The target, a bacterial multi-ubiquitin domain-containing protein: MTNDKEKKVKQTTIIVNGREKTVSGKEIGFDELVRLAFEKPPIGQNICFTITFRKAMGNKPEGTLAEGDTVKVKKGTIFNVTATDKS

The starting design, a 71-residue minibinder: STVTFTVNRKDVRSNILDAEEYNAFAQFFVEDGEIYAVVVYEDKNGDLVIRRKRATVDGDTATVTVTIPDN

The site comprised strand and loop residues from three stretches of the target: T13 to E20, T52 to K55, and K74 to N80. It offered hydrophobic side chains at I15 and I78, exposed backbone around N17 and G18, and positive charges at R54, K55, K74 and K75. The binder met it with several strands and a loop. Nothing was measured, and every structure and outcome described here was computed. Each candidate was compared with its parent sequence, the best design up to that point.

The first candidate changed R to S at position 52, in the binder's fifth strand, where the arginine only grazed target E20. The edit seemed to enhance predicted affinity. The serine made equally little contact, but elsewhere binder S14 gained hydrogen bonds to target N17 and N80, while binder I16 and D18 lost their contacts with those residues. Any benefit was therefore probably indirect. This candidate became the parent sequence.

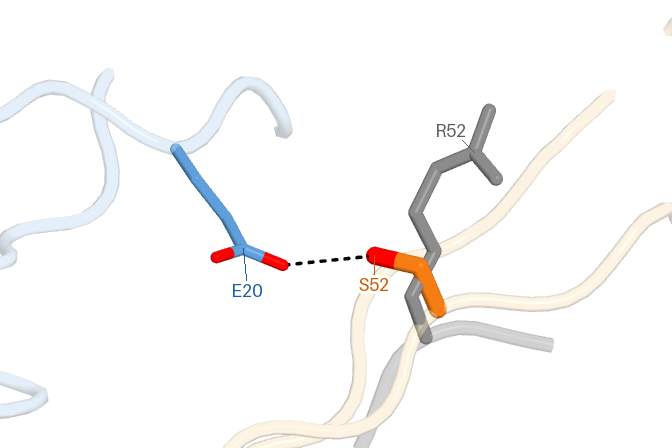
R to S at position 52 beside target E20, with the old side chain in gray, the new one in orange and the target in blue. In every panel, a dashed line is a polar contact in that particular model; only those that persist from model to model count as bonds in the text.

Next came N to I at position 15, a binder loop residue lying just within reach of target N80. This seemed not to matter for predicted binding. The isoleucine also stayed at the margin, which may explain why the loss of polarity was tolerated, although the hydrogen bonds of neighboring S14 changed. The edit was not kept.

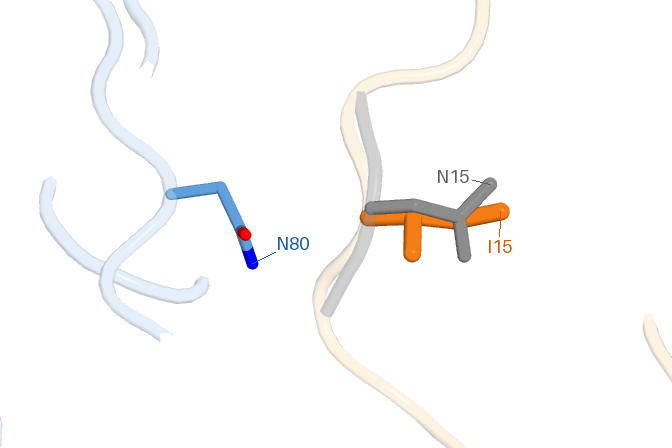
N to I at position 15, shown with target N80.

The third candidate combined F to A at position 29, V to L at position 30 and S to R at position 52. In the binder's third strand, F29 had rested against target G18 and R19, and V30 had made a backbone hydrogen bond to R19, while S52 had hardly reached target E20. Together the edits probably improved binding, according to the prediction. A29 touched only G18, L30 kept the backbone bond, and the restored arginine remained peripheral. The contacts did not explain the gain, and no single edit could take the credit, but serine at position 52 was evidently dispensable. All three edits were carried forward.

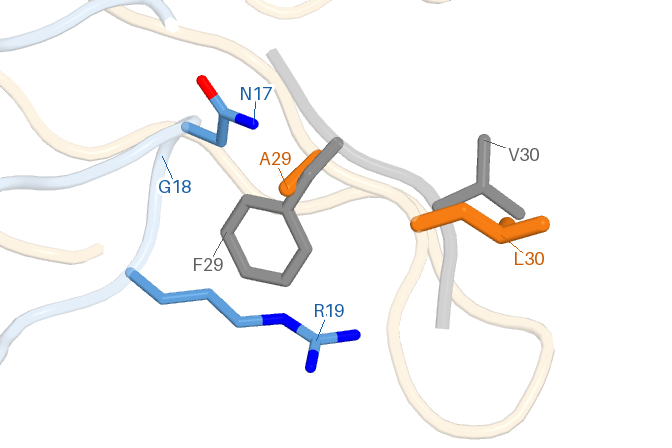
F to A at position 29 and V to L at position 30, with target N17, G18 and R19.

In the binder's fifth strand, L to D at position 48 replaced a leucine that lay against target K55, K74, K75 and G76. The edit seemed to raise the computed affinity. The aspartate formed salt bridges with K55 and K74, stayed against K74 and K75, and made a backbone hydrogen bond to K75. Binder V40 also gained contact with K55, although binder S14 and N23 each lost a hydrogen bond. A carboxylate probably suited this lysine cluster because it could pair with the charged tips, whereas leucine offered only nonpolar contact. D48 joined the parent sequence.

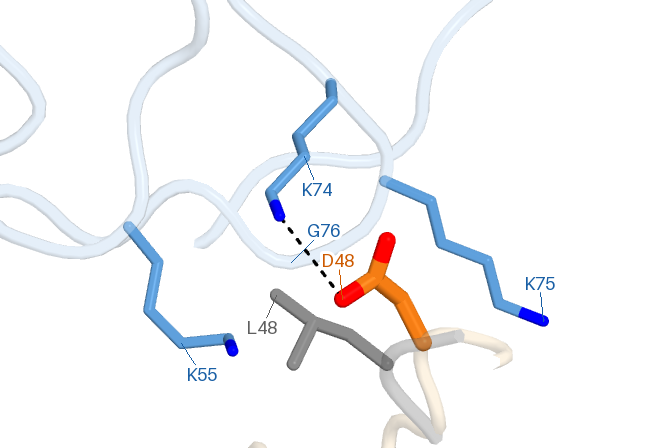
L to D at position 48 among target K55, K74, K75 and G76.

The next edit was I to Y at position 16. In the parent sequence, this binder loop residue now nestled against target F53, R54, I78, F79 and N80. The edit seemed to hurt predicted binding badly. The tyrosine left that patch, touching target N17 and making a backbone hydrogen bond to N80, and binder S14 lost its bonds to both. New polar contacts from binder D18 and E20 apparently could not compensate. The ring probably did not fit where the branched isoleucine had, and the parent sequence stood.

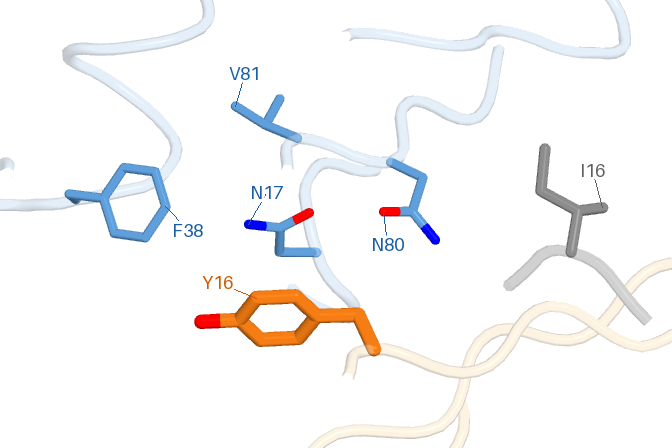
I to Y at position 16 with target N17, F38, N80 and V81, the old binder laid onto the new pose.

In the binder's fourth strand, V to L at position 40 lengthened a side chain that touched target K55, G76 and I78. This probably made no difference to modelled binding. The leucine kept K55 and G76 but lost I78. Binder F25 and D48 also lost some packing, while binder V38 gained contact with target G18 and E20, so the changes may have balanced out. Valine was retained.

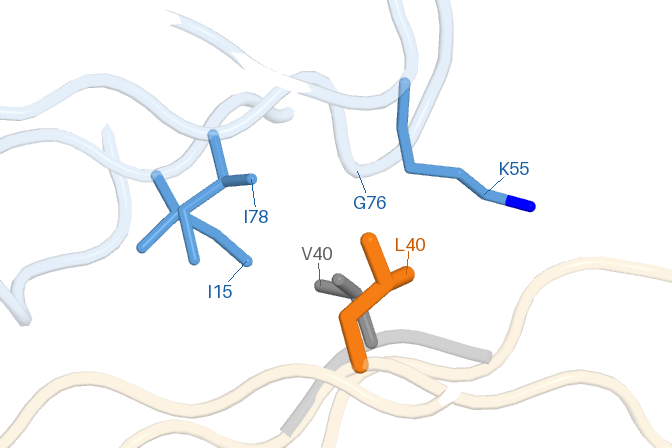
V to L at position 40, with target I15, K55, G76 and I78.

Another candidate changed N to D at position 23, a third-strand binder residue that only brushed target K55. The edit seemed to leave predicted affinity intact. The aspartate likewise hardly engaged K55, and binder E42 lost its salt bridge to that lysine. Merely placing an acid near a positive patch was apparently not enough, and the edit was dropped.

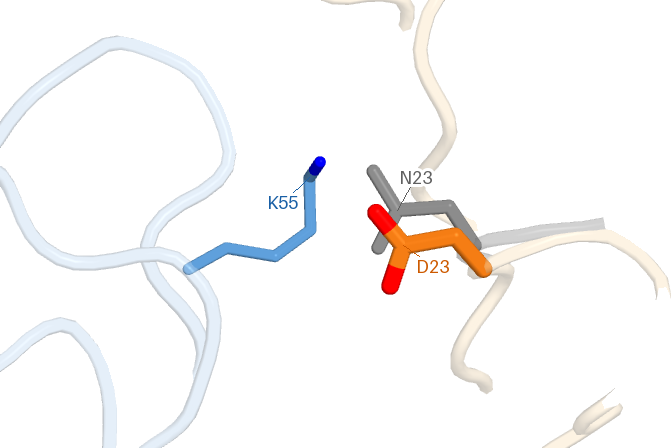
N to D at position 23 beside target K55.

Further along that strand, F to S at position 28 removed a binder ring that had only slight contact with target N17 and G18. In the prediction, this seemed to hurt binding severely. The serine made just as little contact, and binder S14 lost its hydrogen bonds to target N17 and N80. Direct contacts did not explain so large an effect. The phenylalanine may have supported the binder's own fold and so held the loop in place. It stayed in the parent sequence.

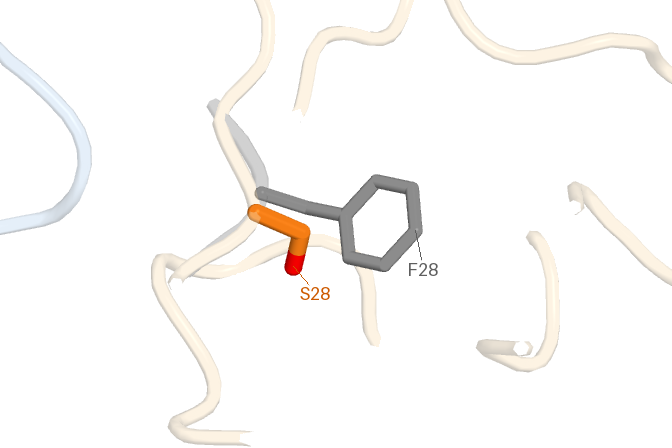
F to S at position 28, with no target residue close enough to be drawn.

The ninth candidate carried I to V at position 16, F to W at position 25 and D to M at position 48. Binder I16 had occupied the patch around target I78, third-strand F25 had lain against target R54, K55 and I78, and D48 had paired with target K55 and K74. The set probably impaired binding greatly, as modelled. The binder shifted, V16 reached only R54 and I78, and M48 made no salt bridges. W25 gained a hydrogen bond to the backbone of target G76, but binder R52 came close to the similarly charged target R19. Lost packing and poorer charge pairing could both have contributed, and none of the edits was kept.

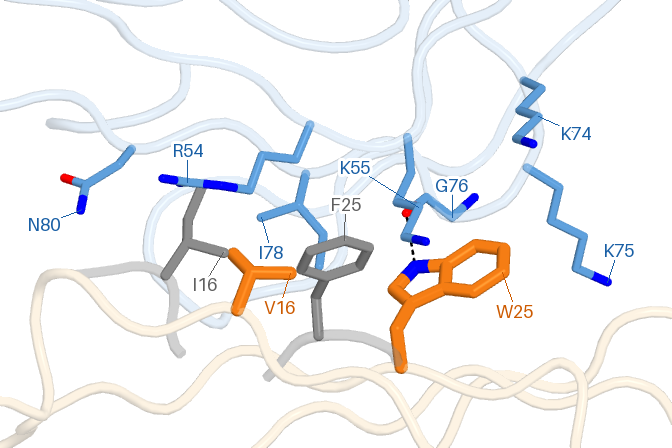
I to V at position 16 and F to W at position 25, with target R54, K55, K74, K75, G76, I78 and N80.

Then came S to I at position 14, I to S at position 16 and F to Y at position 25. Binder S14 had hydrogen-bonded to target N17 and N80, while I16 and F25 had both covered target R54 and I78. The combination seemed to diminish predicted affinity. I14 found no lasting contact, and S16 took over the bonds to N17 and N80 but gave up the isoleucine's patch. Y25 kept the phenylalanine's contacts. Polar bonds in the loop may have been a poor substitute for its hydrophobic packing, and the parent sequence was unchanged.

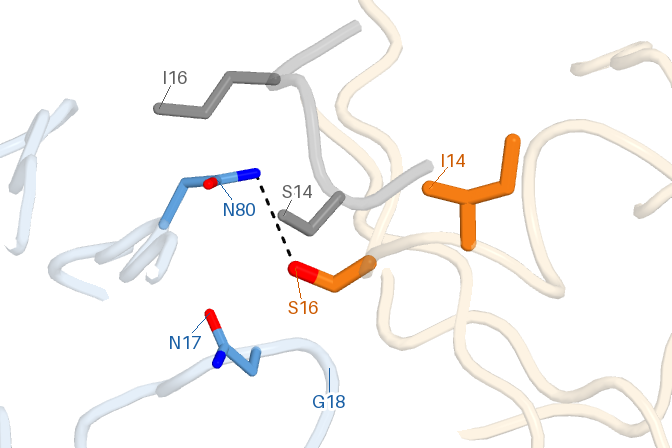
I to S at position 16 and S to I at position 14 with target N17, G18 and N80, the old binder laid onto the new pose.

The following candidate made F to Y at position 25 alone, where the binder's ring met target R54, K55 and I78. This seemed to be of little consequence for computed binding. Tyrosine touched the same residues, suggesting that the ring did the work and the hydroxyl added little. It also pointed to the loop edits as the likelier cause of the preceding loss. Phenylalanine was retained.

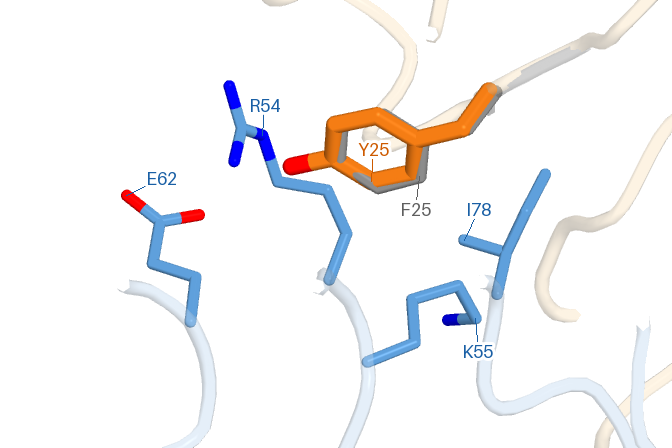
F to Y at position 25, with target R54, K55, E62 and I78.

The twelfth candidate joined D to E at position 18, E to Q at position 31 and D to V at position 48. Binder D18, in the second strand, had formed a salt bridge with target R54, third-strand E31 had scarcely met target R19, and D48 had bridged target K55 and K74. These edits probably weakened predicted binding a great deal. E18 kept its salt bridge and added a hydrogen bond to target N80, and Q31 settled against R19. However, V48 could not pair with the lysines, and binder S14 lost its contacts. The missing carboxylate at position 48 was a plausible cause, though not an isolated one. The candidate was set aside.

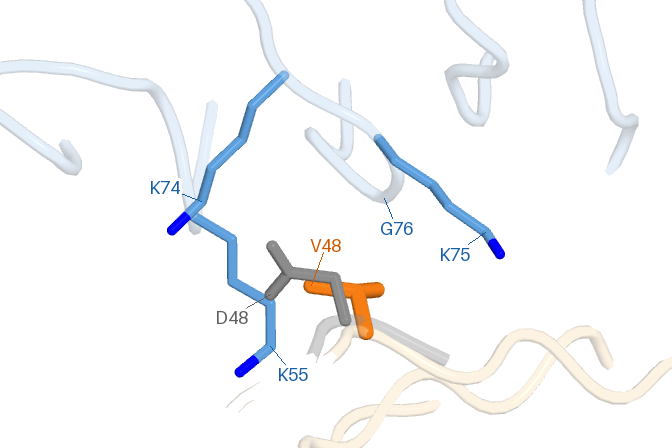
D to V at position 48, with target K55, K74, K75 and G76.

Next were I to A at position 16, V to A at position 38 and V to L at position 40. Binder I16 had filled its patch around target I78, while in the fourth strand V38 had touched target I15, and V40 target K55, G76 and I78. The edits seemed to lower the expected affinity. A16 moved to target N17 and N80 as binder S14 lost its hold there, A38 touched target I15 and G18, and L40 again lost I78. Since the leucine alone had been neutral, one or both alanines probably accounted for the decline. None was carried forward.

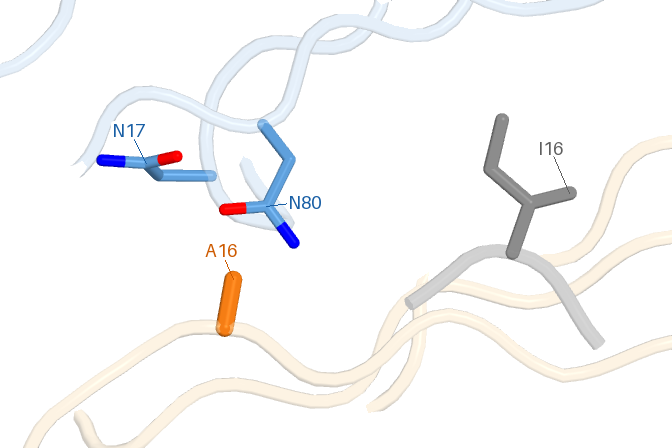
I to A at position 16 with target N17 and N80, the old binder laid onto the new pose.

Another combination was F to D at position 25, D to K at position 48 and I to M at position 50. Binder F25 had covered target R54, K55 and I78, D48 had paired with the target lysines, and fifth-strand I50 had sat against target T13, I15, E20, K75 and G76. This seemed to hurt predicted binding severely. The binder could not be placed reliably, so no new contacts could be read. Losing the ring and putting a positive charge among lysines were both plausible causes, but the edits could not be separated. The parent sequence stood.

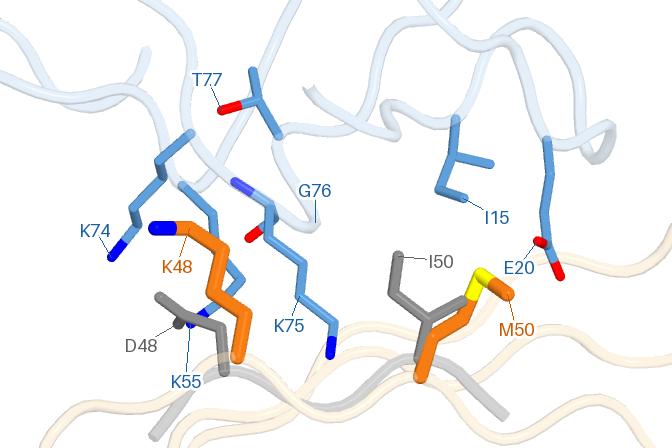
I to M at position 50 and D to K at position 48 with target I15, E20, K55 and K74 to T77, the candidate laid onto its parent's pose.

In the binder's third strand, Q to V at position 27 replaced a glutamine that hydrogen-bonded to the backbone of target N17, G18 and F79 and lay against I78. The edit probably impaired binding greatly in the model, which gave no trustworthy arrangement of the complex. Valine lacked both the reach and the amide that had apparently tied two stretches of target backbone to the binder. Glutamine was kept.

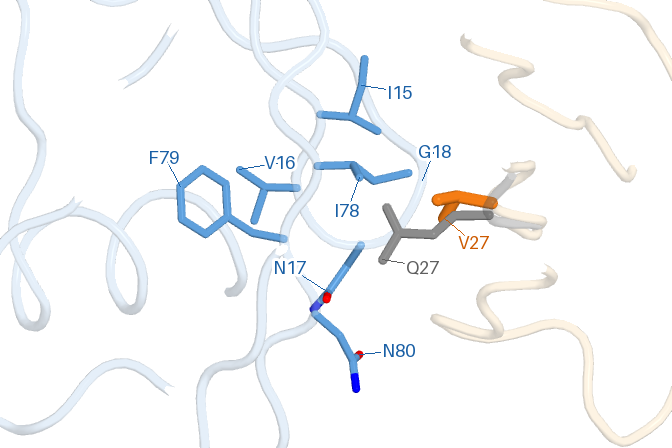
Q to V at position 27 with target I15 to G18 and I78 to N80, the candidate laid onto its parent's pose.

The edit I to R at position 50 replaced the binder isoleucine seated among target T13, I15, E20, K75 and G76. It seemed to diminish predicted affinity sharply, and the binder's position was left uncertain. Although target E20 offered a possible charge partner, a long, charged side chain probably fitted poorly against target I15 and beside K75. The edit was discarded.

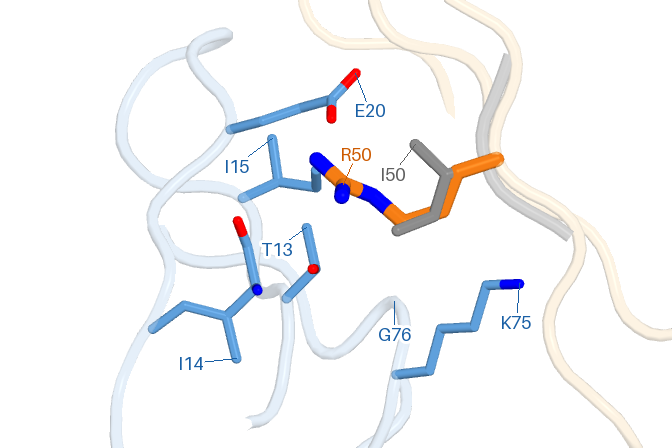
I to R at position 50 with target T13, I14, I15, E20, K75 and G76, the candidate laid onto its parent's pose.

The best design overall was the fourth candidate: STVTFTVNRKDVRSNILDAEEYNAFAQFALEDGEIYAVVVYEDKNGDDVIRRKRATVDGDTATVTVTIPDN

It differed from the start by F to A at position 29, V to L at position 30 and L to D at position 48. It was predicted to bind far better than the starting design, and its interface was modelled with confidence.

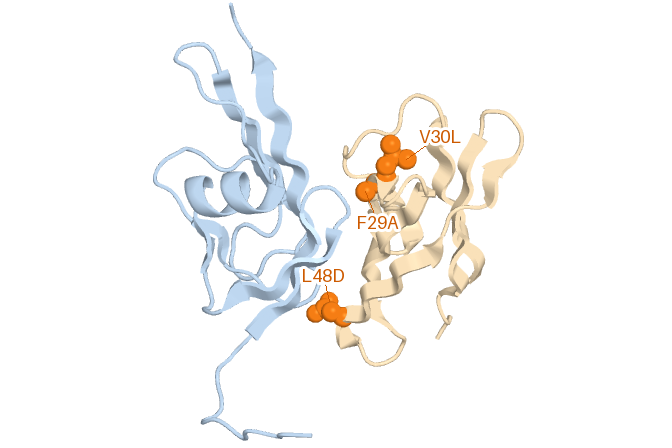
The whole final complex, with the target in pale blue, the binder in pale orange and the side chains that differ from the start as orange spheres.

Against this target, the predictions favored a binder with glutamine at position 27 to bond to exposed backbone, isoleucines at positions 16 and 50 to cover the patches around target I78 and I15, and aspartate at position 48 to pair with target K55 and K74. Around these, the favored binder had F or Y at position 25, V or L at position 40, and A29 with L30, a pair only tested together. Binder S14 supplied hydrogen bonds, V38 added packing, and D18 and E42 formed salt bridges with target R54 and K55. The predictions argued against tyrosine at position 16, valine at position 27, arginine at position 50 and serine in place of F28, despite that ring's slight contact with the target. On the less direct evidence of combined edits, they also disfavored shrinking binder I16 or putting a positive charge at position 48.